# Substitutions in a nanobody designed against Doc toxin

The target was the death on curing protein (Doc toxin) from Sphingomonadaceae.

Target sequence: MRIVQWTDPAKADLARIDEDLAAADTDYADRVGAAAIASGRFLADWLGAGPPIDADPTVHKWPVKATPYLLLYRVIDDTPHILRVRHAHEDWASDF

Starting nanobody, numbered sequentially along the chain: EVQLVESGGGLVQAGGSLRLSCVASGIDLSLHEVAWYRQPPGNERDWVATIKGDRTAYADSVKGRFTVSRDNAKNTLYLQMNSLEPEDTATYYCWDFKNRIWGQGTLVTVSS

Modelled complex:
């Protein structure tokens, strides 16, 4: 099993997304959470699949499959560190 | 100087095939995680496929139609594209994770 490190901001992002989505559709909220976790595991196998972002070339973005969300991550010691989970249409780049 | 150069793009009818090449210089690709990306007109770059050692992974949109491979003797990455569709129209780039470099791209246009 490959290790994925979820930072405290990323965990808070997931919790907020889950809470917001579950208010309307708990099954969809569960699928988004599962997709985010699965996307992190994919990145543990394919560290460079996400392209670097313009604001900080050490940070990469990767779409959470079948959702409008992105993982923003950095690779440290061959391990993906998930920094944030953000909606693709938010101004996520300004945080970097 | 490390460089990646893509070639093999062109105009092709829907249902057709093309093979793209990505030739590397200044690095040995055999052990690298190297990827194909594509950028449709007016859009962001999308991941297509990655190769690392003997392992490959593909985006769902191309799985079964595209095959990535590497010729270590020629230090070249290939993308075989079959059953092309108009939505495959894009500039295709190769990318080396270790050195964080892109090629300059090769344009593929699929007409209906």
């Amino acid at each position: 099993m490959r290790i994925v490190q979820w930072t405290d901001p990323a965990k808070a992002d997931l919790a907020r997304i889950d809470e917001d989505l579950a208010a309307a559709d708990t099954d969809y909220a569960d699928r988004v959470g599962a997709a985010a976790i699965a996307s992190g595991r994919f990145l543990a196998d394919w560290l460079g699949a996400g392209p670097p972002i313009d604001a900080d070339p050490t940070v990469h973005k990767w779409p959470v499959k079948a959702t409008p969300y992105l993982l923003l991550y950095r690779v440290i010691d061959d391990t993906p560190h998930i920094l944030r989970v953000r909606h693709a249409h938010e101004d996520w780049a300004s945080d970097f | 100087e490390v460089q990646l150069v893509e070639s093999g793009g062109g105009l092709v009818q829907a249902g057709g095939s093309l093979r793209l090449s990505c030739v590397a210089s200044g690095i040995d690709l055999s052990l690298h995680e190297v990827a194909w990306y594509r950028q449709p007109p007016g859009n962001e770059r999308d991941w297509v496929a990655t190769i690392k050692g003997d392992r490959t992974a593909y985006a769902d949109s191309v799985k079964g139609r595209f095959t990535v491979s590497r010729d270590n003797a020629k230090n070249t990455l290939y993308l075989q594209m079959n059953s092309l569709e108009p939505e495959d129209t894009a500039t295709y780039y190769c990318w080396d994770f270790k050195n964080r470099i892109w090629g300059q791209g090769t344009l593929v246009t699929v007409s209906s």

All structures and binding effects here are model predictions, and experiments might show otherwise.

## Round 1: Thr50Ser

Thr50Ser removed a methyl group from a CDR2 residue that rested against target Trp46. Per the predictions, it boosted binding, and it was carried forward. Ser50 kept the contact, and binder Arg55 gained a hydrogen bond to the backbone of target Asp45. The smaller polar side chain may have fitted more easily beside the indole ring.

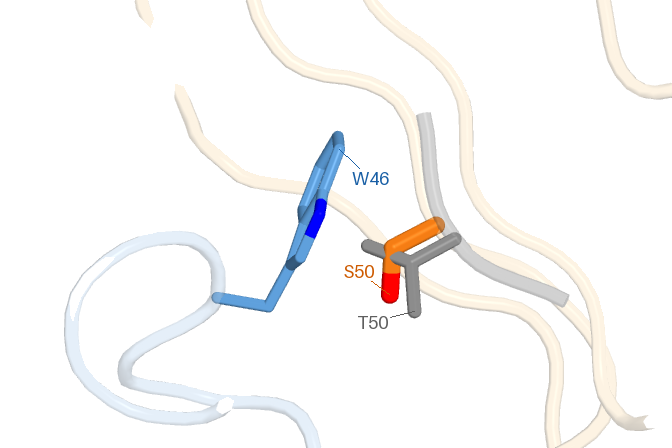
Thr50Ser beside target Trp46, with the old side chain gray, the new one orange and target residues blue. In every panel, a dashed line is a polar contact in that particular model; the description keeps to bonds found in a majority of the models.

## Round 2: Thr56Val/Arg100Met

Thr56Val/Arg100Met replaced a CDR2 threonine that grazed target Trp46 and a CDR3 arginine that hydrogen-bonded to target His60 and the backbone of target Pro57. In the model, this form performed on a par with the best design so far and was not kept. Val56 remained peripheral, and Met100 only brushed the arginine's partners. Those hydrogen bonds thus seemed dispensable, unless Val56 compensated.

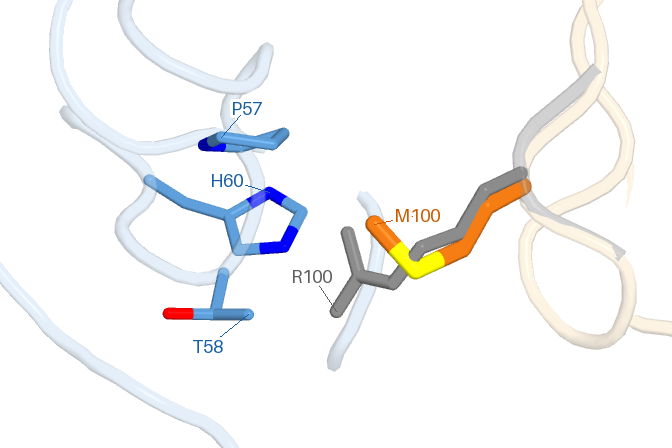
Arg100Met with target Pro57, Thr58 and His60.

## Round 3: Phe97Leu/Asn99Ser

Phe97Leu/Asn99Ser altered CDR3, where Phe97 lay against target Leu47, Gly48, His60 and Val75, and Asn99 had no stable partner. Taken together, the substitutions were predicted to favor binding, and both were retained. Leu97 touched only target Leu47 and Gly48, while binder Tyr37 and Trp95 gained packing against target Gly50 and Gly48, respectively. Leucine may have let these neighbors settle onto the target loop.

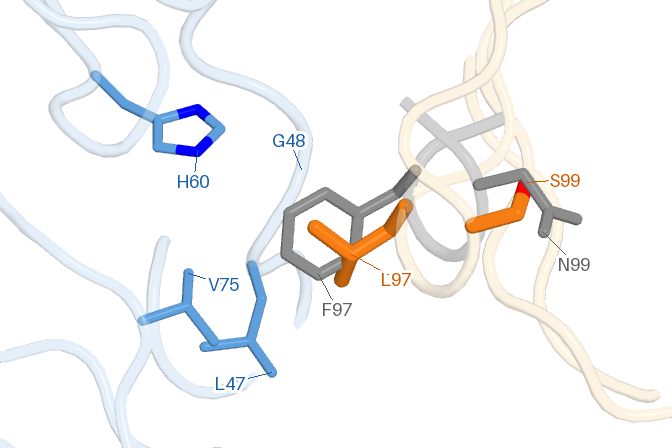
Phe97Leu/Asn99Ser with target Leu47, Gly48, His60 and Val75.

## Round 4: Glu33Ile/Ser50Tyr

Glu33Ile/Ser50Tyr changed two residues touching target Trp46; Glu33, in CDR1, also hydrogen-bonded to the backbone of target Leu47 and Gly48. The pair was expected to weaken the complex greatly and was discarded. The nanobody could not be placed reliably on the target. Lost hydrogen bonds or crowding by tyrosine were plausible causes, but could not be separated.

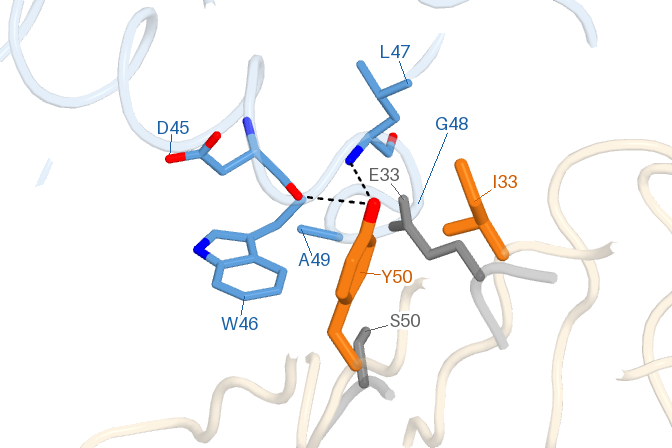
Glu33Ile/Ser50Tyr with target residues Asp45 through Ala49.

## Round 5: Arg100Leu

Arg100Leu removed the side chain that hydrogen-bonded to target Pro57 and His60. According to the model, it severely compromised binding, so arginine stayed. Leu100 made no lasting contact with the target. Since methionine had been tolerated in round 2, the shorter, branched leucine may have lacked the necessary reach.

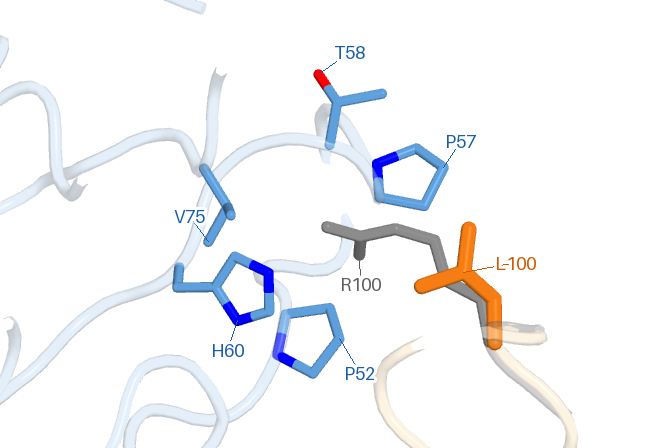
Arg100Leu with target Pro52, Pro57, Thr58, His60 and Val75.

## Round 6: Ala35Tyr/Ala57Ile

Ala35Tyr/Ala57Ile enlarged a CDR1 alanine that skimmed target Gly48 and a CDR2 alanine that touched target Trp46. Predicted binding matched that of the best design so far, which stood. Ile57 added target Phe42, and Tyr35 packed against the target loop and hydrogen-bonded to its backbone at Leu47 and Gly48. Binder Glu33 lost several contacts there, suggesting an exchange with no net gain.

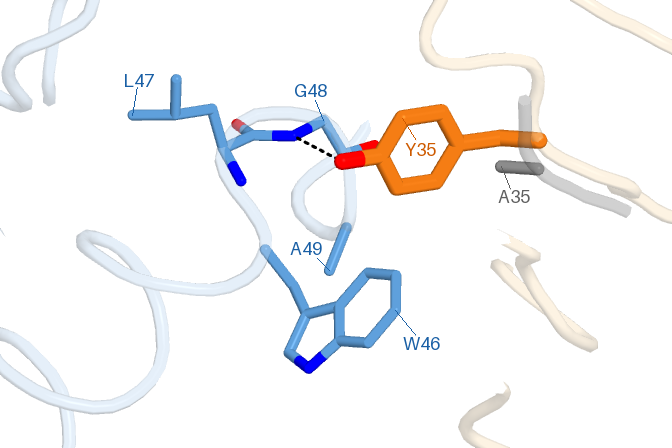
Ala35Tyr with target Trp46, Leu47, Gly48 and Ala49.

## Round 7: Ser50Gly/Thr56Pro

Ser50Gly/Thr56Pro changed two CDR2 residues, the first resting on target Trp46 and the second scarcely reaching it. Jointly, they were computed to disfavor binding strongly and were dropped. Both new residues made only glancing contact with that tryptophan. Glycine may have given up useful packing, or either substitution may have disturbed the CDR2 backbone.

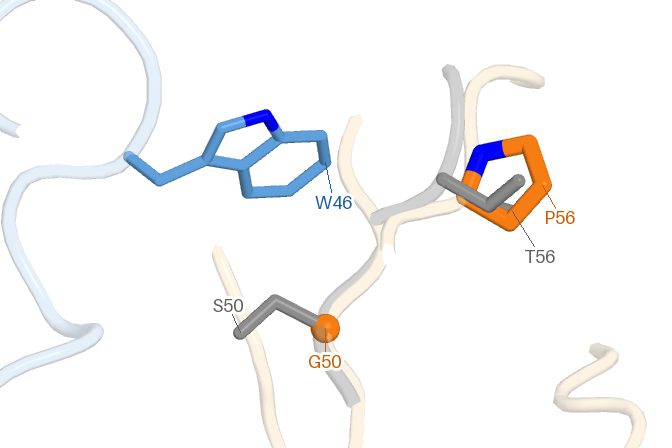
Ser50Gly/Thr56Pro beside target Trp46.

## Round 8: Ser50Val

Ser50Val put a branched, nonpolar side chain where serine met target Trp46. It was expected to weaken the complex substantially and was rejected. Val50 kept that contact, but binder Tyr37 and Trp102 lost packing against target Gly50 and Pro52, respectively. Added bulk or the missing hydroxyl may have shifted how the nanobody sat.

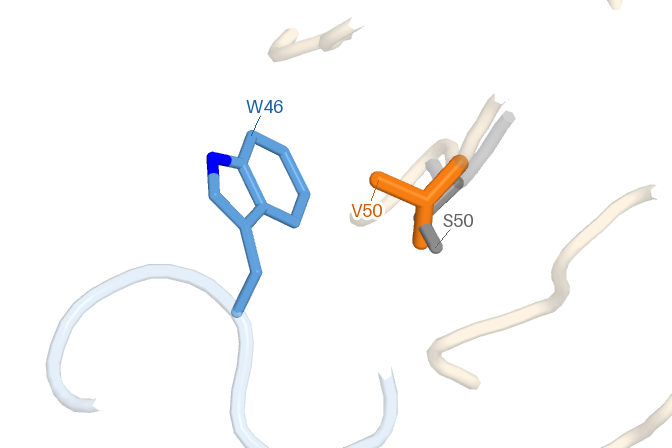
Ser50Val beside target Trp46.

## Round 9: Leu97Phe

Leu97Phe restored the starting residue where leucine contacted target Leu47 and Gly48. Per the predictions, it compromised binding, so leucine stayed. Phe97 regained target His60 and Val75, but binder Tyr37 and Trp95 lost packing, so the ring apparently gained contacts at its neighbors' expense. With Ser99 unchanged, this pointed to leucine as a source of the gain in round 3.

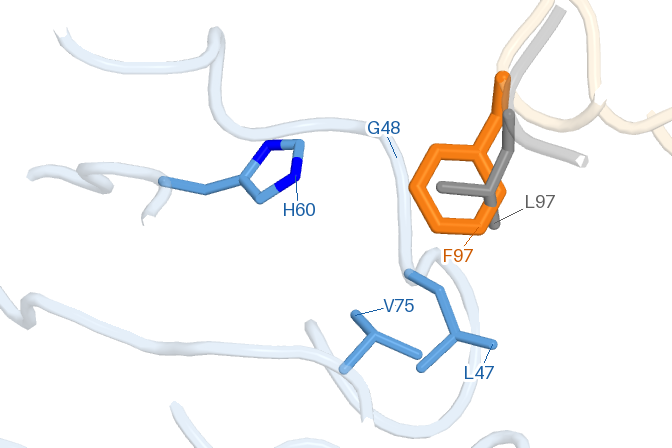
Leu97Phe with target Leu47, Gly48, His60 and Val75.

## Round 10: Ala35Arg/Leu97Ile

Ala35Arg/Leu97Ile replaced the alanine bordering target Gly48 and the leucine lying on target Leu47 and Gly48. As modelled, this form performed far worse than the best design so far and was discarded. Arg35 hydrogen-bonded to the backbone of target Gly48, and Ile97 met target Leu47, His60 and Val75, but binder Glu33, Tyr37 and Trp95 each lost an interaction. Either a bulky charge in the interface or the altered branching could have been responsible.

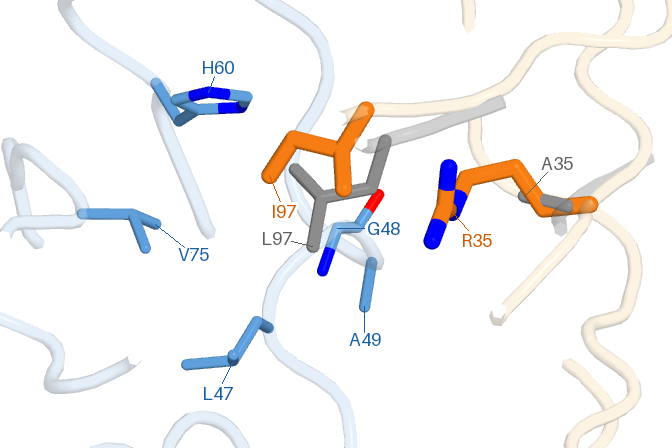
Ala35Arg/Leu97Ile with target Leu47, Gly48, Ala49, His60 and Val75.

## Round 11: Ser50Ile/Arg100Leu

Ser50Ile/Arg100Leu exchanged the serine on target Trp46 and the arginine bonded to target Pro57 and His60. In combination, they were predicted to disfavor binding and were not kept. Ile50 touched target Trp46 and Gly48, while Leu100 only grazed target Pro57 and Thr58. The contacts did not clearly explain why the penalty was milder than for Arg100Leu alone.

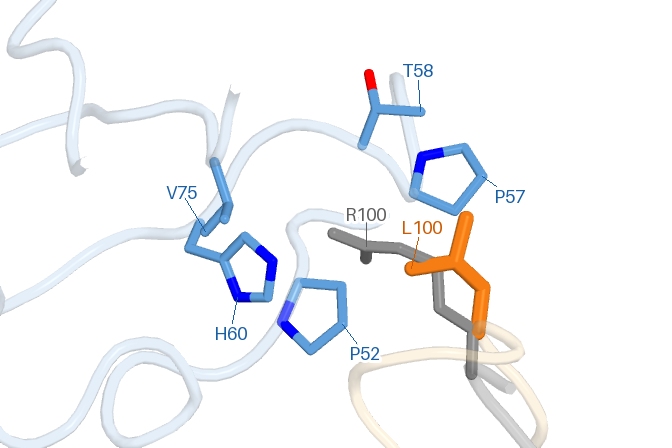
Arg100Leu with target Pro52, Pro57, Thr58, His60 and Val75.

## Round 12: Ala57Phe

Ala57Phe added an aromatic ring where alanine touched target Trp46. It was expected to weaken the complex greatly and was dropped. Phe57 contacted target Phe42 and Trp46, but binder framework residue Trp47 lost its own contact with target Phe42. The ring may have displaced a more valuable interaction.

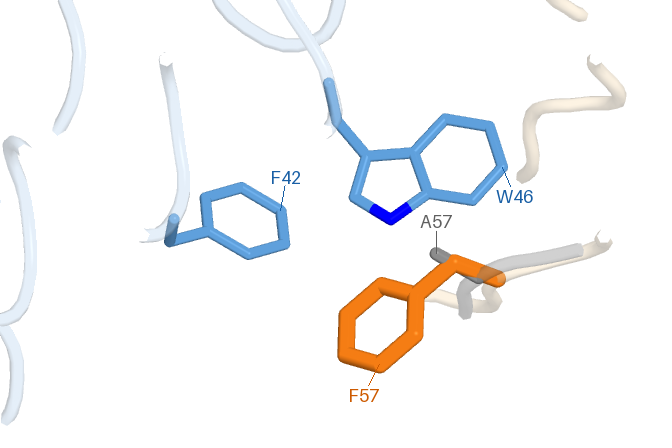
Ala57Phe with target Phe42 and Trp46.

## Round 13: Ser50Thr

Ser50Thr returned a methyl group to the residue adjoining target Trp46. According to the model, it compromised binding, and serine was retained. Thr50 touched the same tryptophan, so the contacts did not account for the loss, although it agreed with round 1.

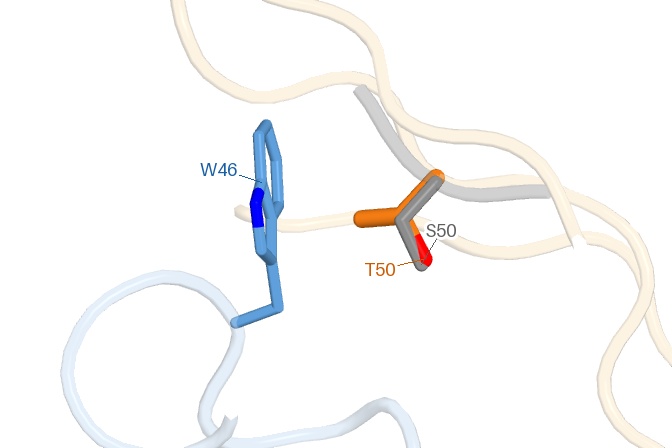
Ser50Thr beside target Trp46.

## Round 14: Ala35Phe

Ala35Phe enlarged the alanine at the edge of target Gly48. Its computed binding was level with that of the best design so far, and it was not adopted. Phe35 lay against target Trp46, Gly48 and Ala49, while binder Glu33 lost packing and a hydrogen bond to the backbone of target Leu47. As with tyrosine, the ring seemed to compete with Glu33 for the same surface.

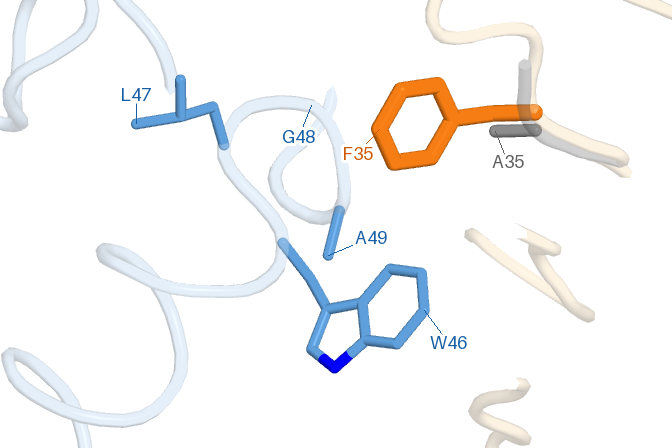
Ala35Phe with target Trp46, Leu47, Gly48 and Ala49.

## Round 15: Ala57Pro

Ala57Pro placed a cyclic residue where alanine met target Trp46. Taken on its own, it was predicted to favor binding and was carried forward. Binder Pro57 contacted target Phe42 and Trp46. Binder framework residue Arg45 gained packing against target Pro51 and a salt bridge to target Asp54, although binder Arg55 lost its bridge to target Asp45. Isoleucine and phenylalanine had also reached target Phe42, so the benefit probably lay in proline's compactness or backbone rigidity.

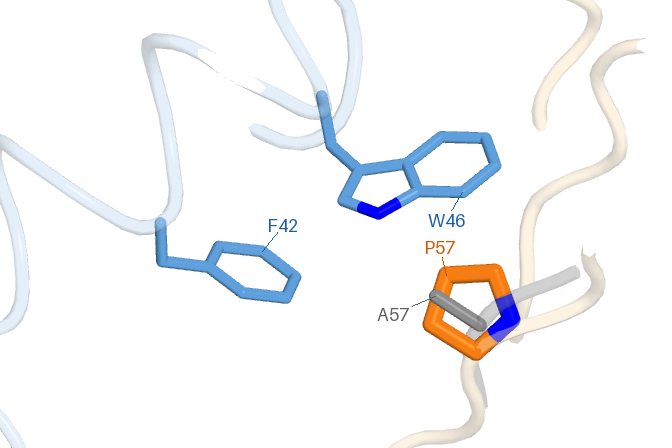
Ala57Pro with target Phe42 and Trp46.

## Round 16: Ile51Leu/Leu97Arg

Ile51Leu/Leu97Arg changed a CDR2 isoleucine that brushed target Trp46 and the leucine now resting on target Leu47 alone. The pair was expected to weaken the complex severely and was discarded. No dependable bound arrangement emerged. A charge facing a hydrophobic patch was a plausible cause, though neither substitution was tested separately.

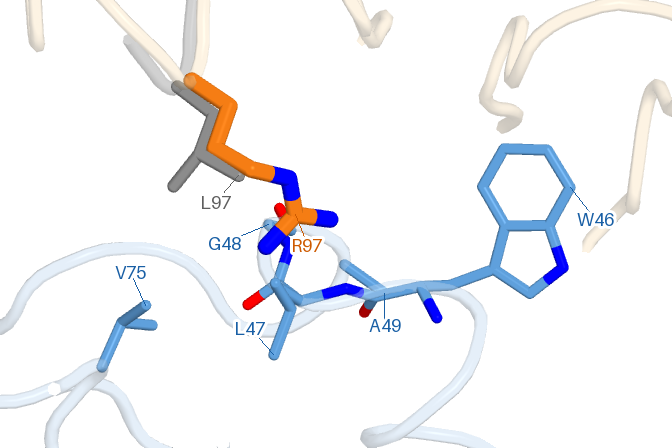
Leu97Arg, overlaid on the earlier design's pose, with target Trp46 through Ala49 and Val75.

## Round 17: Leu97Met

Leu97Met lengthened the side chain touching target Leu47. Per the predictions, it sharply compromised binding and was rejected. Met97 reached target Leu47 and Gly48, but binder Arg45 lost target Pro51 and Asp54, and binder Tyr37 lost target Pro52. Shape, beyond hydrophobicity alone, seemed to matter here.

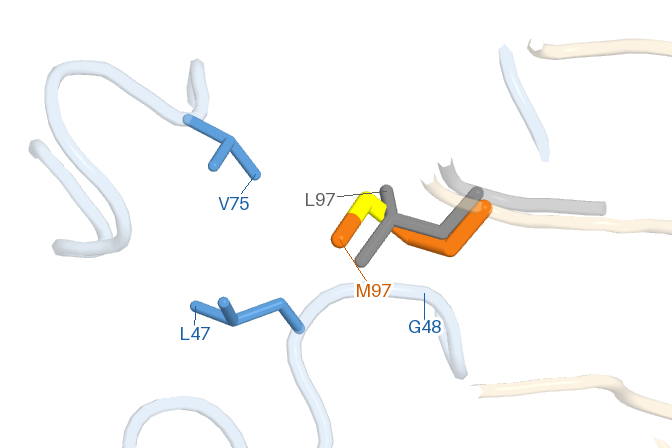
Leu97Met with target Leu47, Gly48 and Val75.

## Round 18: Ser50Thr

Ser50Thr again replaced the serine against target Trp46, now with binder Pro57 present. This form was predicted to perform worse than the best design so far and was not kept. Thr50 held the contact, but binder Lys52 lost a hydrogen bond to the backbone of target Asp45, perhaps because the methyl group nudged CDR2.

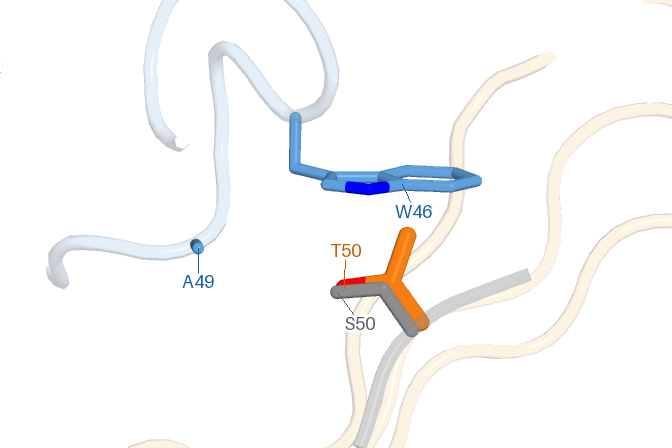
Ser50Thr with target Trp46 and Ala49.

## Final design and target preferences

The best design overall carried Thr50Ser/Ala57Pro/Phe97Leu/Asn99Ser. It was predicted to bind far better than the starting nanobody, with a confidently modelled interface.

Final sequence: EVQLVESGGGLVQAGGSLRLSCVASGIDLSLHEVAWYRQPPGNERDWVASIKGDRTPYADSVKGRFTVSRDNAKNTLYLQMNSLEPEDTATYYCWDLKSRIWGQGTLVTVSS

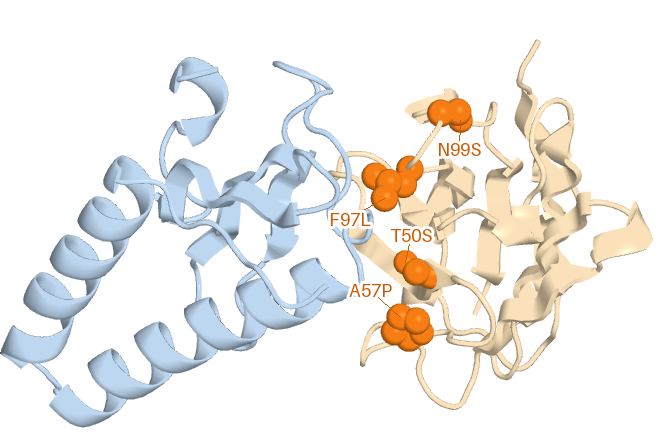
The final complex, with the target pale blue, the binder pale orange and side chains that differ from the start as orange spheres.

The predictions favored a binder that fitted closely around the target loop from Trp46 to Pro52. Binder Glu33 and Tyr37 hydrogen-bonded to its backbone, while binder Ser50, Lys52, Arg55 and Pro57 surrounded target Trp46. Binder Trp47 covered target Phe42, Ala49 and Trp62, and binder Trp95 and Trp102 met target Pro52. Framework residues Glu44, Arg45 and Asp60 formed salt bridges with target Lys61, Asp54 and Lys65, respectively.

Among the binder positions varied, the model preferred a small, polar serine at 50, a compact proline at 57 and leucine at 97, with a long side chain such as arginine at 100. Alanine sufficed at 35, where aromatic rings only traded contacts with Glu33. The predictions argued against branched residues at 50, phenylalanine at 57, phenylalanine or methionine at 97 and leucine at 100, and more broadly against bulk that gained contacts by displacing those of its neighbors.